User: What surface does this 88-residue minibinder cover on its target, a DUF2057 family protein from Shewanella?

Target: MNTLLKTALITGLFATLNANATTLAFPDTIKVTGVNGEHNGHSQMVDLQQGQQLIEIQYHDIFAANADDSGAWVKSDPLYLLVKFADEGDYQLELPQIYSEDDAYDFLEQPMLTLRNAQGQGEQVTLMTHHQLMAQLLFAKQ

Starting binder: SELEEMIAVISIFLKRLSGGEDNPEKEIIFKVLFRREIRYMSDDELDELLEFILEQLIENSGNSKAVKLLLEFIKIILDEYRRRRRRR

In silico complex, binder last:
């Protein structure tokens, strides 16, 4: 019993030393540009701590009407995901179906996404603009 | 200007902290907005902002939450100065 208890304590100690137990994966059309104010320019997956997180992103995609068309880019201004992770695990951010340039602009007017947890449960989240984030700071009741 | 807006927002938030408000979500939002906004300031504007923040640190020295936030803003400004030096 003492050997098993010592093994359990050592395993538990290693588990508590691993502070990055939550990840969030982004679709290819979402560029992550920052996490909690720190620059992040190159990853489709970020390691997150528990608690309140603020993630800066940019939507970008290219749309072509036919094979001879070089395409048109749709790139958003910075958008913000304010999210709180109660549970550890791997999360996914999922976009609605966006097939055309017009669909992309419609999406950007009300950018609602699905945040999917490790158990496959989805929750709707809405990205905020810089203006909406400022309004949250100044006027929202908490 | 962005300098004038940031000064006003800092003043509002410090007044709320003096009134006993404690909202960690708003603190995270504010730090992100602060870091974003100072990127658009000239070197002179950033110098003026730092001077304002140092004055606020003195004026609010009796409020530990205000001191903590103002020190975080100073750190963000120093990081921005280092970022500008690296781009050269």
């Amino acid at each position: 019993m003492n050997t098993l208890l010592k093994t359990a304590l050592i395993t538990g100690l290693f588990a508590t030393l691993n502070a990055n137990a939550t990840t969030l994966a982004f679709p290819d059309t979402i560029k992550v540009t920052g996490v909690n104010g720190e620059h992040n320019g190159h990853s489709q997956m970020v390691d997150l701590q528990q608690g309140q997180q603020l993630i800066e992103i940019q939507y970008h995609d290219i749309f072509a009407a036919n094979a001879d068309d070089s395409g048109a880019w749709v790139k958003s201004d910075p958008l913000y995901l304010l999210v709180k992770f109660a549970d550890e695990g791997d999360y996914q951010l999922e976009l609605p179906q966006i097939y055309s340039e017009d669909d992309a602009y419609d999406f950007l007017e009300q950018p609602m996404l699905t945040l999917r947890n490790a158990q496959g449960q989805g929750e709707q989240v809405t990205l905020m603009t810089h203006h909406q984030l400022m309004a949250q700071l100044l006027f929202a009741k908490q | 200007s962005e300098l004038e807006e940031m000064i006003a927002v800092i003043s509002i938030f410090l007044k709320r902290l003096s009134g006993g408000e404690d909202n960690p979500e708003k603190e995270i939002i504010f730090k992100v907005l602060f870091r974003r906004e100072i990127r658009y300031m000239s070197d002179d504007e950033l110098d003026e902002l730092l001077e304002f923040i140092l004055e606020q640190l003195i004026e609010n020295s009796g409020n530990s939450k205000a001191v903590k936030l103002l020190l975080e803003f100073i750190k963000i400004i120093l990081d921005e100065y280092r970022r500008r030096r690296r781009r050269r």

Model: It covers a largely hydrophobic helix face, including target L133, M134, L137 and L138, and neighbouring strands and loops bearing L54, E56, Y80 and E38. The binder's first helix meets the target helix, while its second spans both regions. All structures and outcomes here come from computation, not from measurement.

User: Is a variant with V to G at position 9 and V to A at position 32 going to bind worse?

Model: No, it is predicted to bind far better, and becomes the reference, the design later mutations build on. In the first helix, position 9 only grazes target M134 and L138 either way. In the second, A32 keeps target N36 but leaves G37, L54 and Y80. The pose shifts, and binder E2 and E5 gain hydrogen bonds to target H130. Smaller side chains may let the helices settle differently, though neither mutation is isolated.

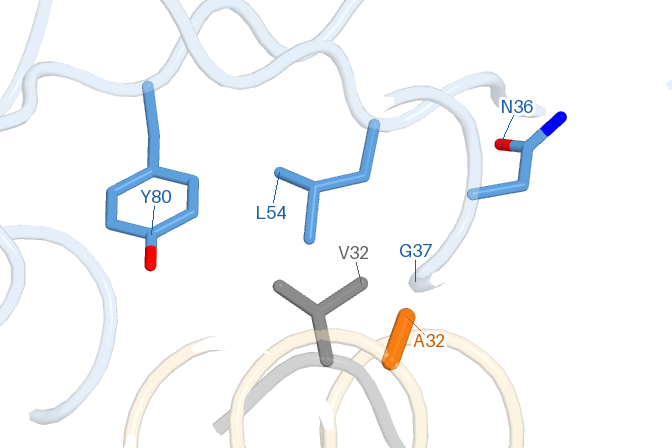
V to A at position 32, with the old side chain gray, the new one orange, and target N36, G37, L54 and Y80 blue. Only one of the repeated predictions is pictured each time, with dashes for its possible hydrogen bonds; the text goes by what most predictions agree on, which may be fewer bonds.

User: After R to E at position 36, does the binder attach better?

Model: No, it is predicted to attach less well, so R36 stays. This second-helix arginine forms a salt bridge with target E56. Glutamate gains a hydrogen bond to target H39 but sets a negative charge beside E56, probably turning attraction into repulsion.

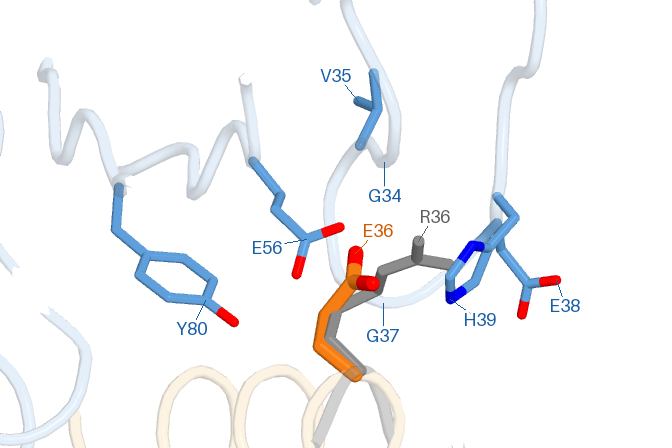
R to E at position 36, with target G37, H39, E56 and Y80.

User: How would F to Y at position 13 with K to R at position 26 change the interaction?

Model: It would greatly weaken it in the prediction, and neither is kept. Either ring at first-helix position 13 rests on target L138. In the second helix, K26 hydrogen-bonds to the backbone of target L137 and A140, whereas arginine keeps only the A140 bond. This trial cannot apportion the blame.

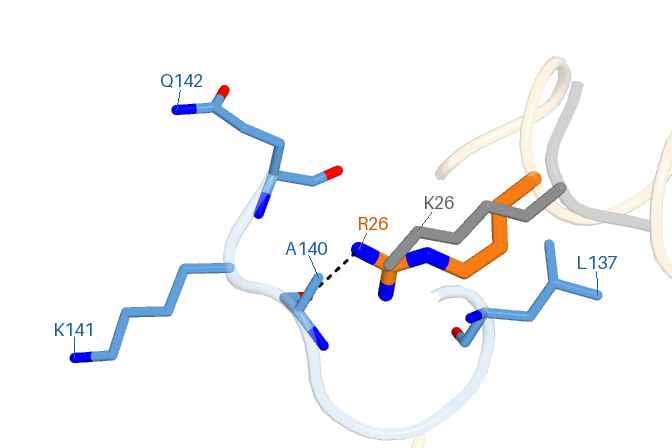
K to R at position 26, with target L137, A140, K141 and Q142.

User: Is Y to F at position 40 going to make binding worse?

Model: Yes, predicted binding is far worse, so Y40 stays. From the second helix, it hydrogen-bonds to target E56 and lies against P78. Phenylalanine lacks the hydroxyl and holds no lasting contact, suggesting that the bond anchors the ring.

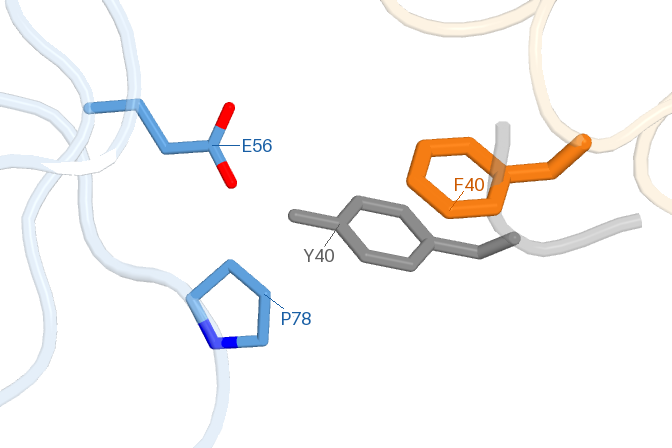
Y to F at position 40, with target E56 and P78.

User: With R to W at position 16 and R to N at position 35, does the binder attach better?

Model: No, it is expected to attach far less well, and both are dropped. In the first helix, tryptophan leans on target L138 but loses arginine's hydrogen bond to that backbone. In the second, asparagine gives up a salt bridge with target E38. Either loss could matter.

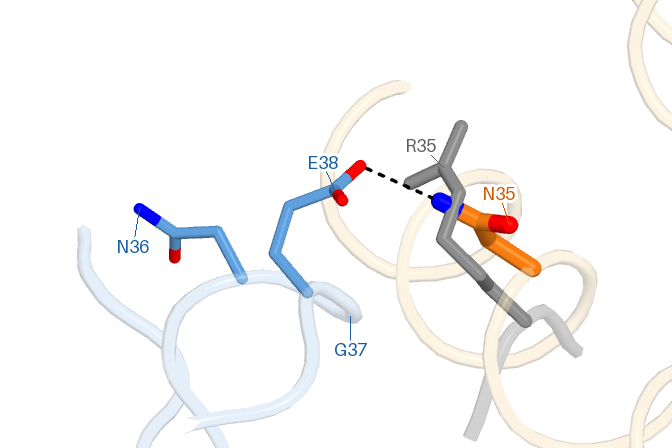
R to N at position 35, with target N36, G37 and E38.

User: How would R to N at position 35 alone change the interaction?

Model: It would sharply weaken the modelled interaction, so R35 stays. Asparagine hydrogen-bonds to the backbone of target G37, but a short, neutral side chain apparently cannot replace the charge pairing with E38 in that loop.

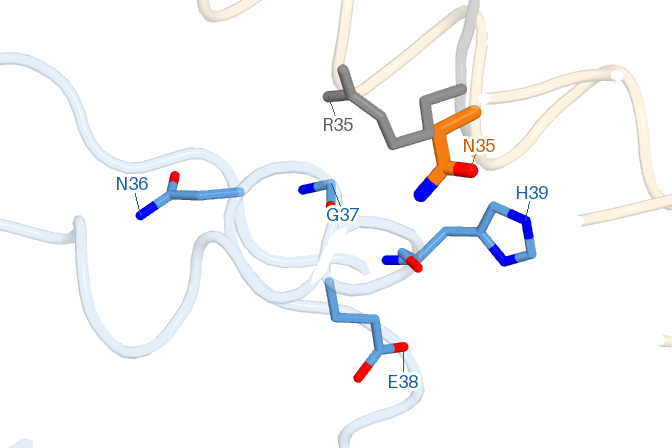
R to N at position 35, with target N36, G37, E38 and H39.

User: Is K to R at position 26 alone going to make binding worse?

Model: Yes, far worse by prediction, and the reference keeps K26. Arginine makes the same backbone bonds to target L137 and A140 and still lies against L137, so the contacts do not explain the drop.

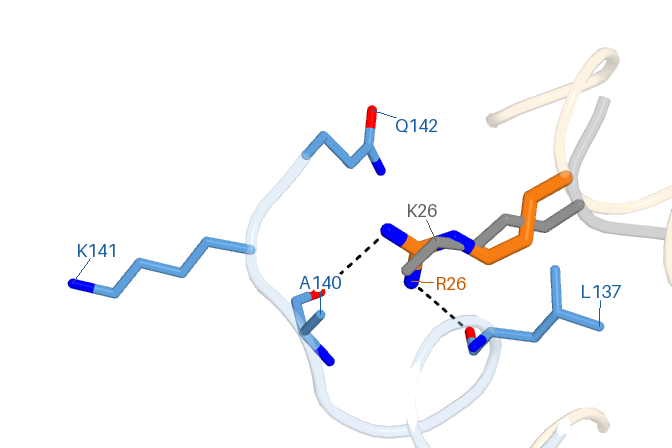
K to R at position 26, beside target L137, A140, K141 and Q142.

User: Does the binder attach better after K to M at position 26?

Model: No, it is predicted to attach far less well, and the mutation is discarded. No reliable pose emerges. Methionine's side chain cannot donate lysine's hydrogen bonds to the target backbone, which is a plausible cause.

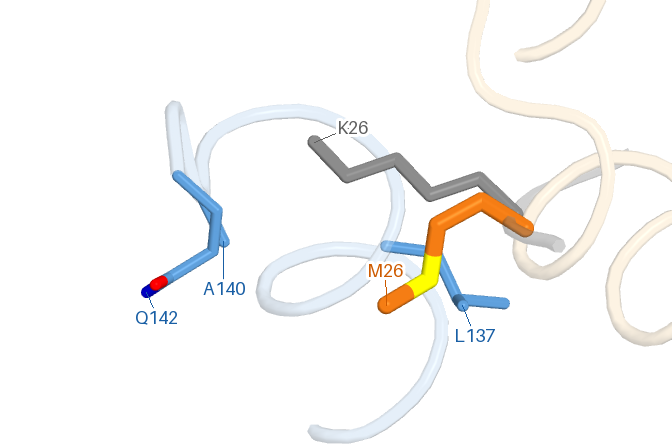
K to M at position 26, with target L137, A140 and Q142.

User: How would R to M at position 16 with L to Y at position 33 change the interaction?

Model: It would greatly weaken the computed interaction, so neither is kept. The binder's placement becomes uncertain. Methionine cannot reproduce R16's bond to the target L138 backbone, and tyrosine may crowd the spot where second-helix L33 nestles among target Y80, L133 and M134. Their effects cannot be separated.

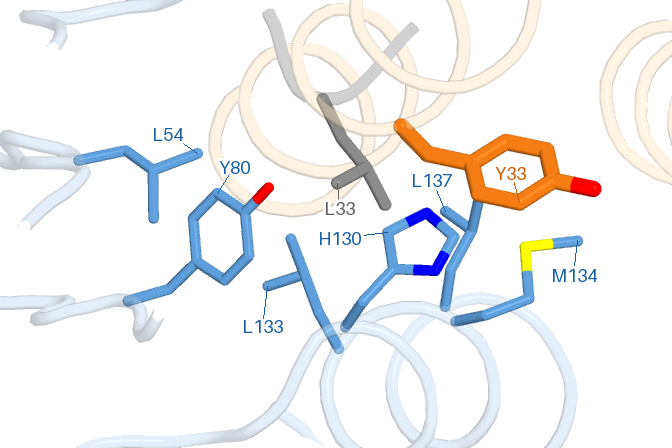
L to Y at position 33, with target Y80, H130, L133 and M134.

User: Is I to V at position 12 going to make binding worse?

Model: Yes, predicted binding is far worse, so I12 stays. Both side chains reach from the first helix to target L138 and F139. Valine is a carbon smaller and may cover them less fully, though the contacts hardly explain so large an effect.

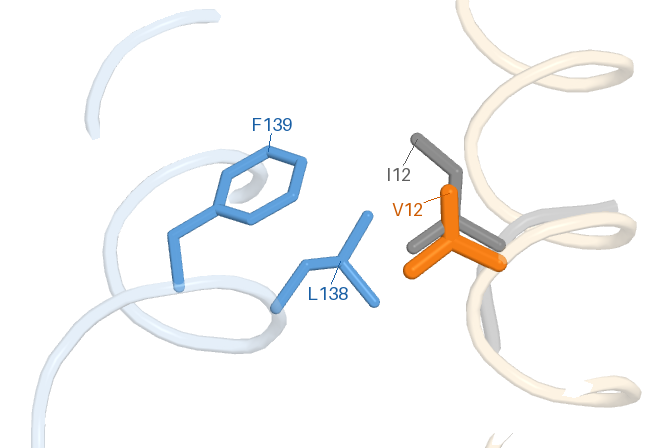
I to V at position 12, with target L138 and F139.

User: After L to I at position 33, does the binder attach better?

Model: No, it is modelled as attaching far less well, and L33 remains. Isoleucine keeps target L133 and M134 but loses Y80, while the first helix loses its hydrogen bonds to target H130 and H131. Branching nearer the backbone probably fits this site poorly.

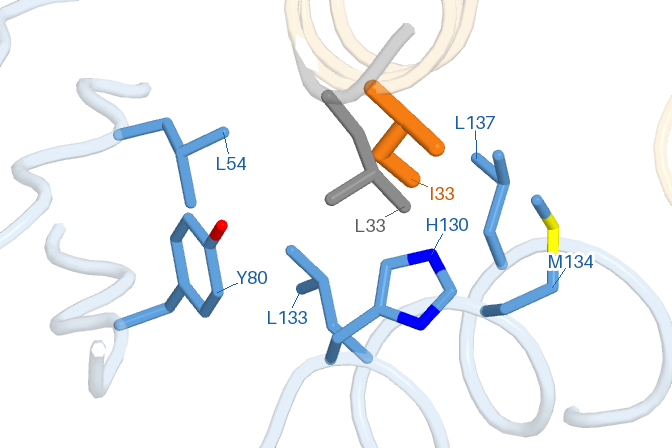
L to I at position 33, with target Y80, H130, L133 and M134.

User: How would E to S at position 2 change the interaction?

Model: It likely wouldn't change it, going by the prediction, and the reference stands. Near the start of the first helix, E2 hydrogen-bonds to target H130, while serine makes no persistent contact. That bond appears dispensable, so its disappearance in earlier trials is a poor explanation for their outcomes.

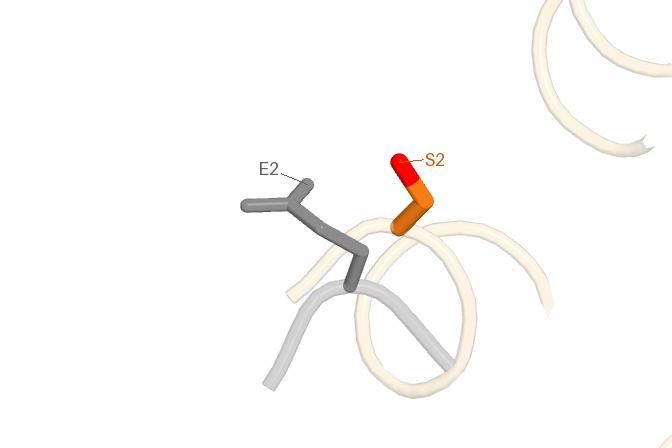
E to S at position 2, with the old binder laid onto the new pose and no target residue near enough to draw.

User: Is a variant with E to A at position 5 and R to H at position 16 going to bind worse?

Model: No, it is predicted to bind about equally, and is not adopted. Alanine gives up first-helix hydrogen bonds to target H130 and H131, and histidine touches target L138 without arginine's backbone bond. These polar contacts seem replaceable, although opposing effects could cancel.

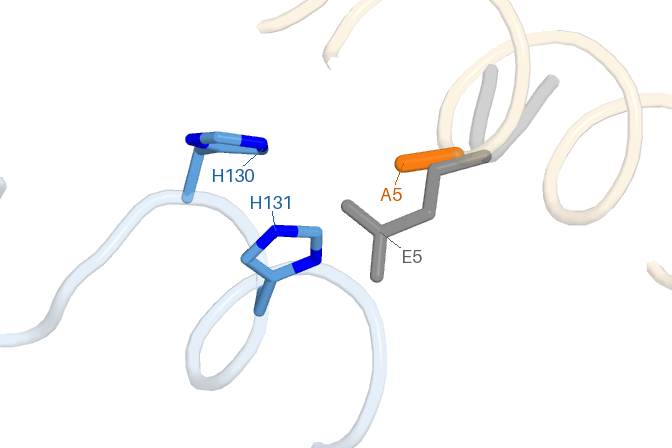
E to A at position 5, with target H130 and H131.

User: Does the binder attach better after I to V at position 29?

Model: Yes, it is predicted to attach better, and this becomes the reference. Both residues sit against target Q52, L54, L82 and L137. Nearby, binder A32 now reaches target L54, and binder K26 bonds to the target Q136 backbone. The smaller side chain may let the second helix seat more snugly.

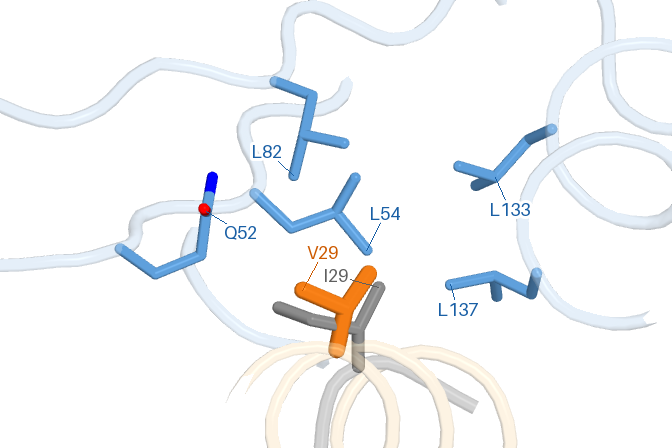
I to V at position 29, with target Q52, L54, L82 and L137.

User: How would E to Y at position 25 with V to L at position 29 change the interaction?

Model: It would greatly weaken the predicted interaction, and both are dropped. There is no dependable pose to inspect. Tyrosine removes the charge behind second-helix E25's salt bridge with target K84, and leucine may fit valine's site badly, but either could be responsible.

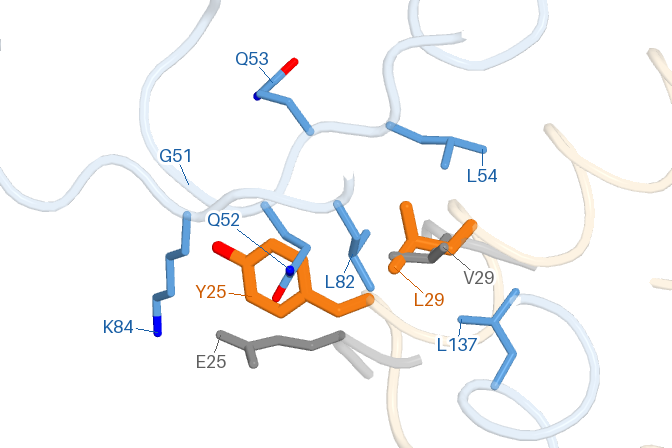
E to Y at position 25 and V to L at position 29, with target Q52, L54, L82, K84 and L137.

User: Are E to Y at position 5 and A to S at position 32 going to make binding worse?

Model: No, computed binding is about equal, so the reference is unchanged. Tyrosine trades a hydrogen bond to target H130 for one to the H131 backbone, and rests against H131 and M134. Serine keeps alanine's contacts with target N36 and L54 and adds a bond to the N36 backbone. Together, these new contacts bring no evident gain.

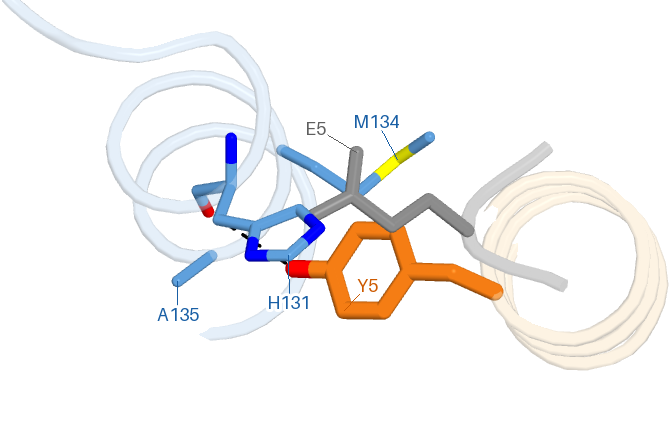
E to Y at position 5, with the old binder laid onto the new pose beside target H131, M134 and A135.

User: After R to N at position 36, does the binder attach better?

Model: No, it is expected to attach less well, so R36 stays. Asparagine touches target E56 and Y80 but loses the salt bridge to the former and the hydrogen bond to the latter. As with glutamate earlier, the missing long, positive side chain is the likely cause.

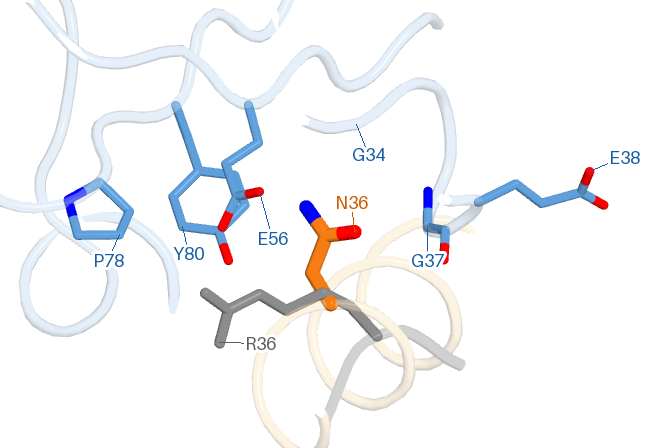
R to N at position 36, with target G37, E56, P78 and Y80.

User: How would K to R at position 26 with E to L at position 37 change the interaction?

Model: It would strengthen the predicted interaction, and both enter the reference. R26 bonds to the backbone of target L137 and A140, where lysine bonds to Q136 and A140. Second-helix L37 lies against target H130 as glutamate does, perhaps usefully removing a negative charge near target E56. Since arginine alone fares badly in an earlier reference, leucine is tempting to credit, but it is never tried alone and binder position 29 also differs.

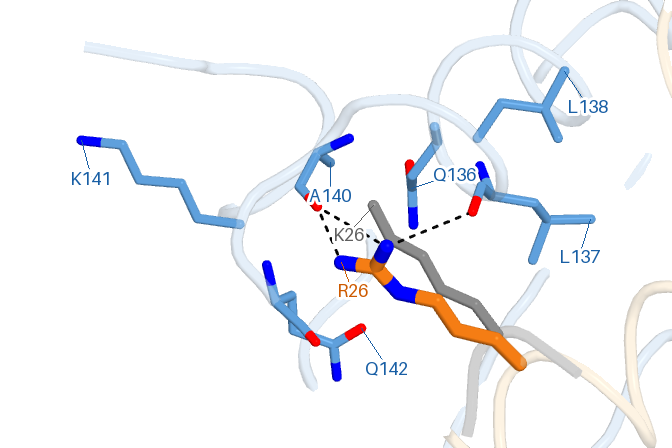
K to R at position 26, with target Q136, L137, L138 and A140.

User: Which design comes out best overall?

Model: The best carries G9, R26, V29, A32 and L37, and is predicted to bind far better than the start, with a confidently modelled interface.

Final binder: SELEEMIAGISIFLKRLSGGEDNPEREIVFKALFRRLIRYMSDDELDELLEFILEQLIENSGNSKAVKLLLEFIKIILDEYRRRRRRR

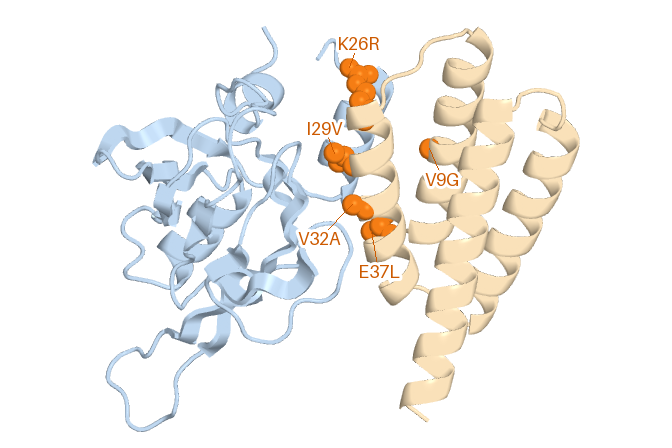
The whole final complex, with the target pale blue, the binder pale orange and side chains that differ from the start as orange spheres.

User: What does this target want from a binder?

Model: The predictions favor a closely fitted hydrophobic centre: binder I12 against target L138 and F139, binder V29 against target L54, L82 and L137, and binder L33 against target Y80, L133 and M134. Small residues at binder positions 9 and 32 are favored as a pair.

Around that centre, they favor binder R35 and R36 facing acidic target E38 and E56, with the hydroxyl of binder Y40 also reaching E56. Binder position 26 appears to need a positive hydrogen-bond donor for the backbone at the end of the target helix, though arginine succeeds only alongside binder V29 and L37. Binder E25 pairs with target K84, but its contribution is not isolated. Binder positions 2 and 5 look tolerant.

The predictions argue against removing the positive charge at positions 26, 35 or 36, or the hydroxyl at 40. They also warn against assuming that similar side chains are interchangeable, since valine at 12 and isoleucine at 33 each carry a large predicted cost.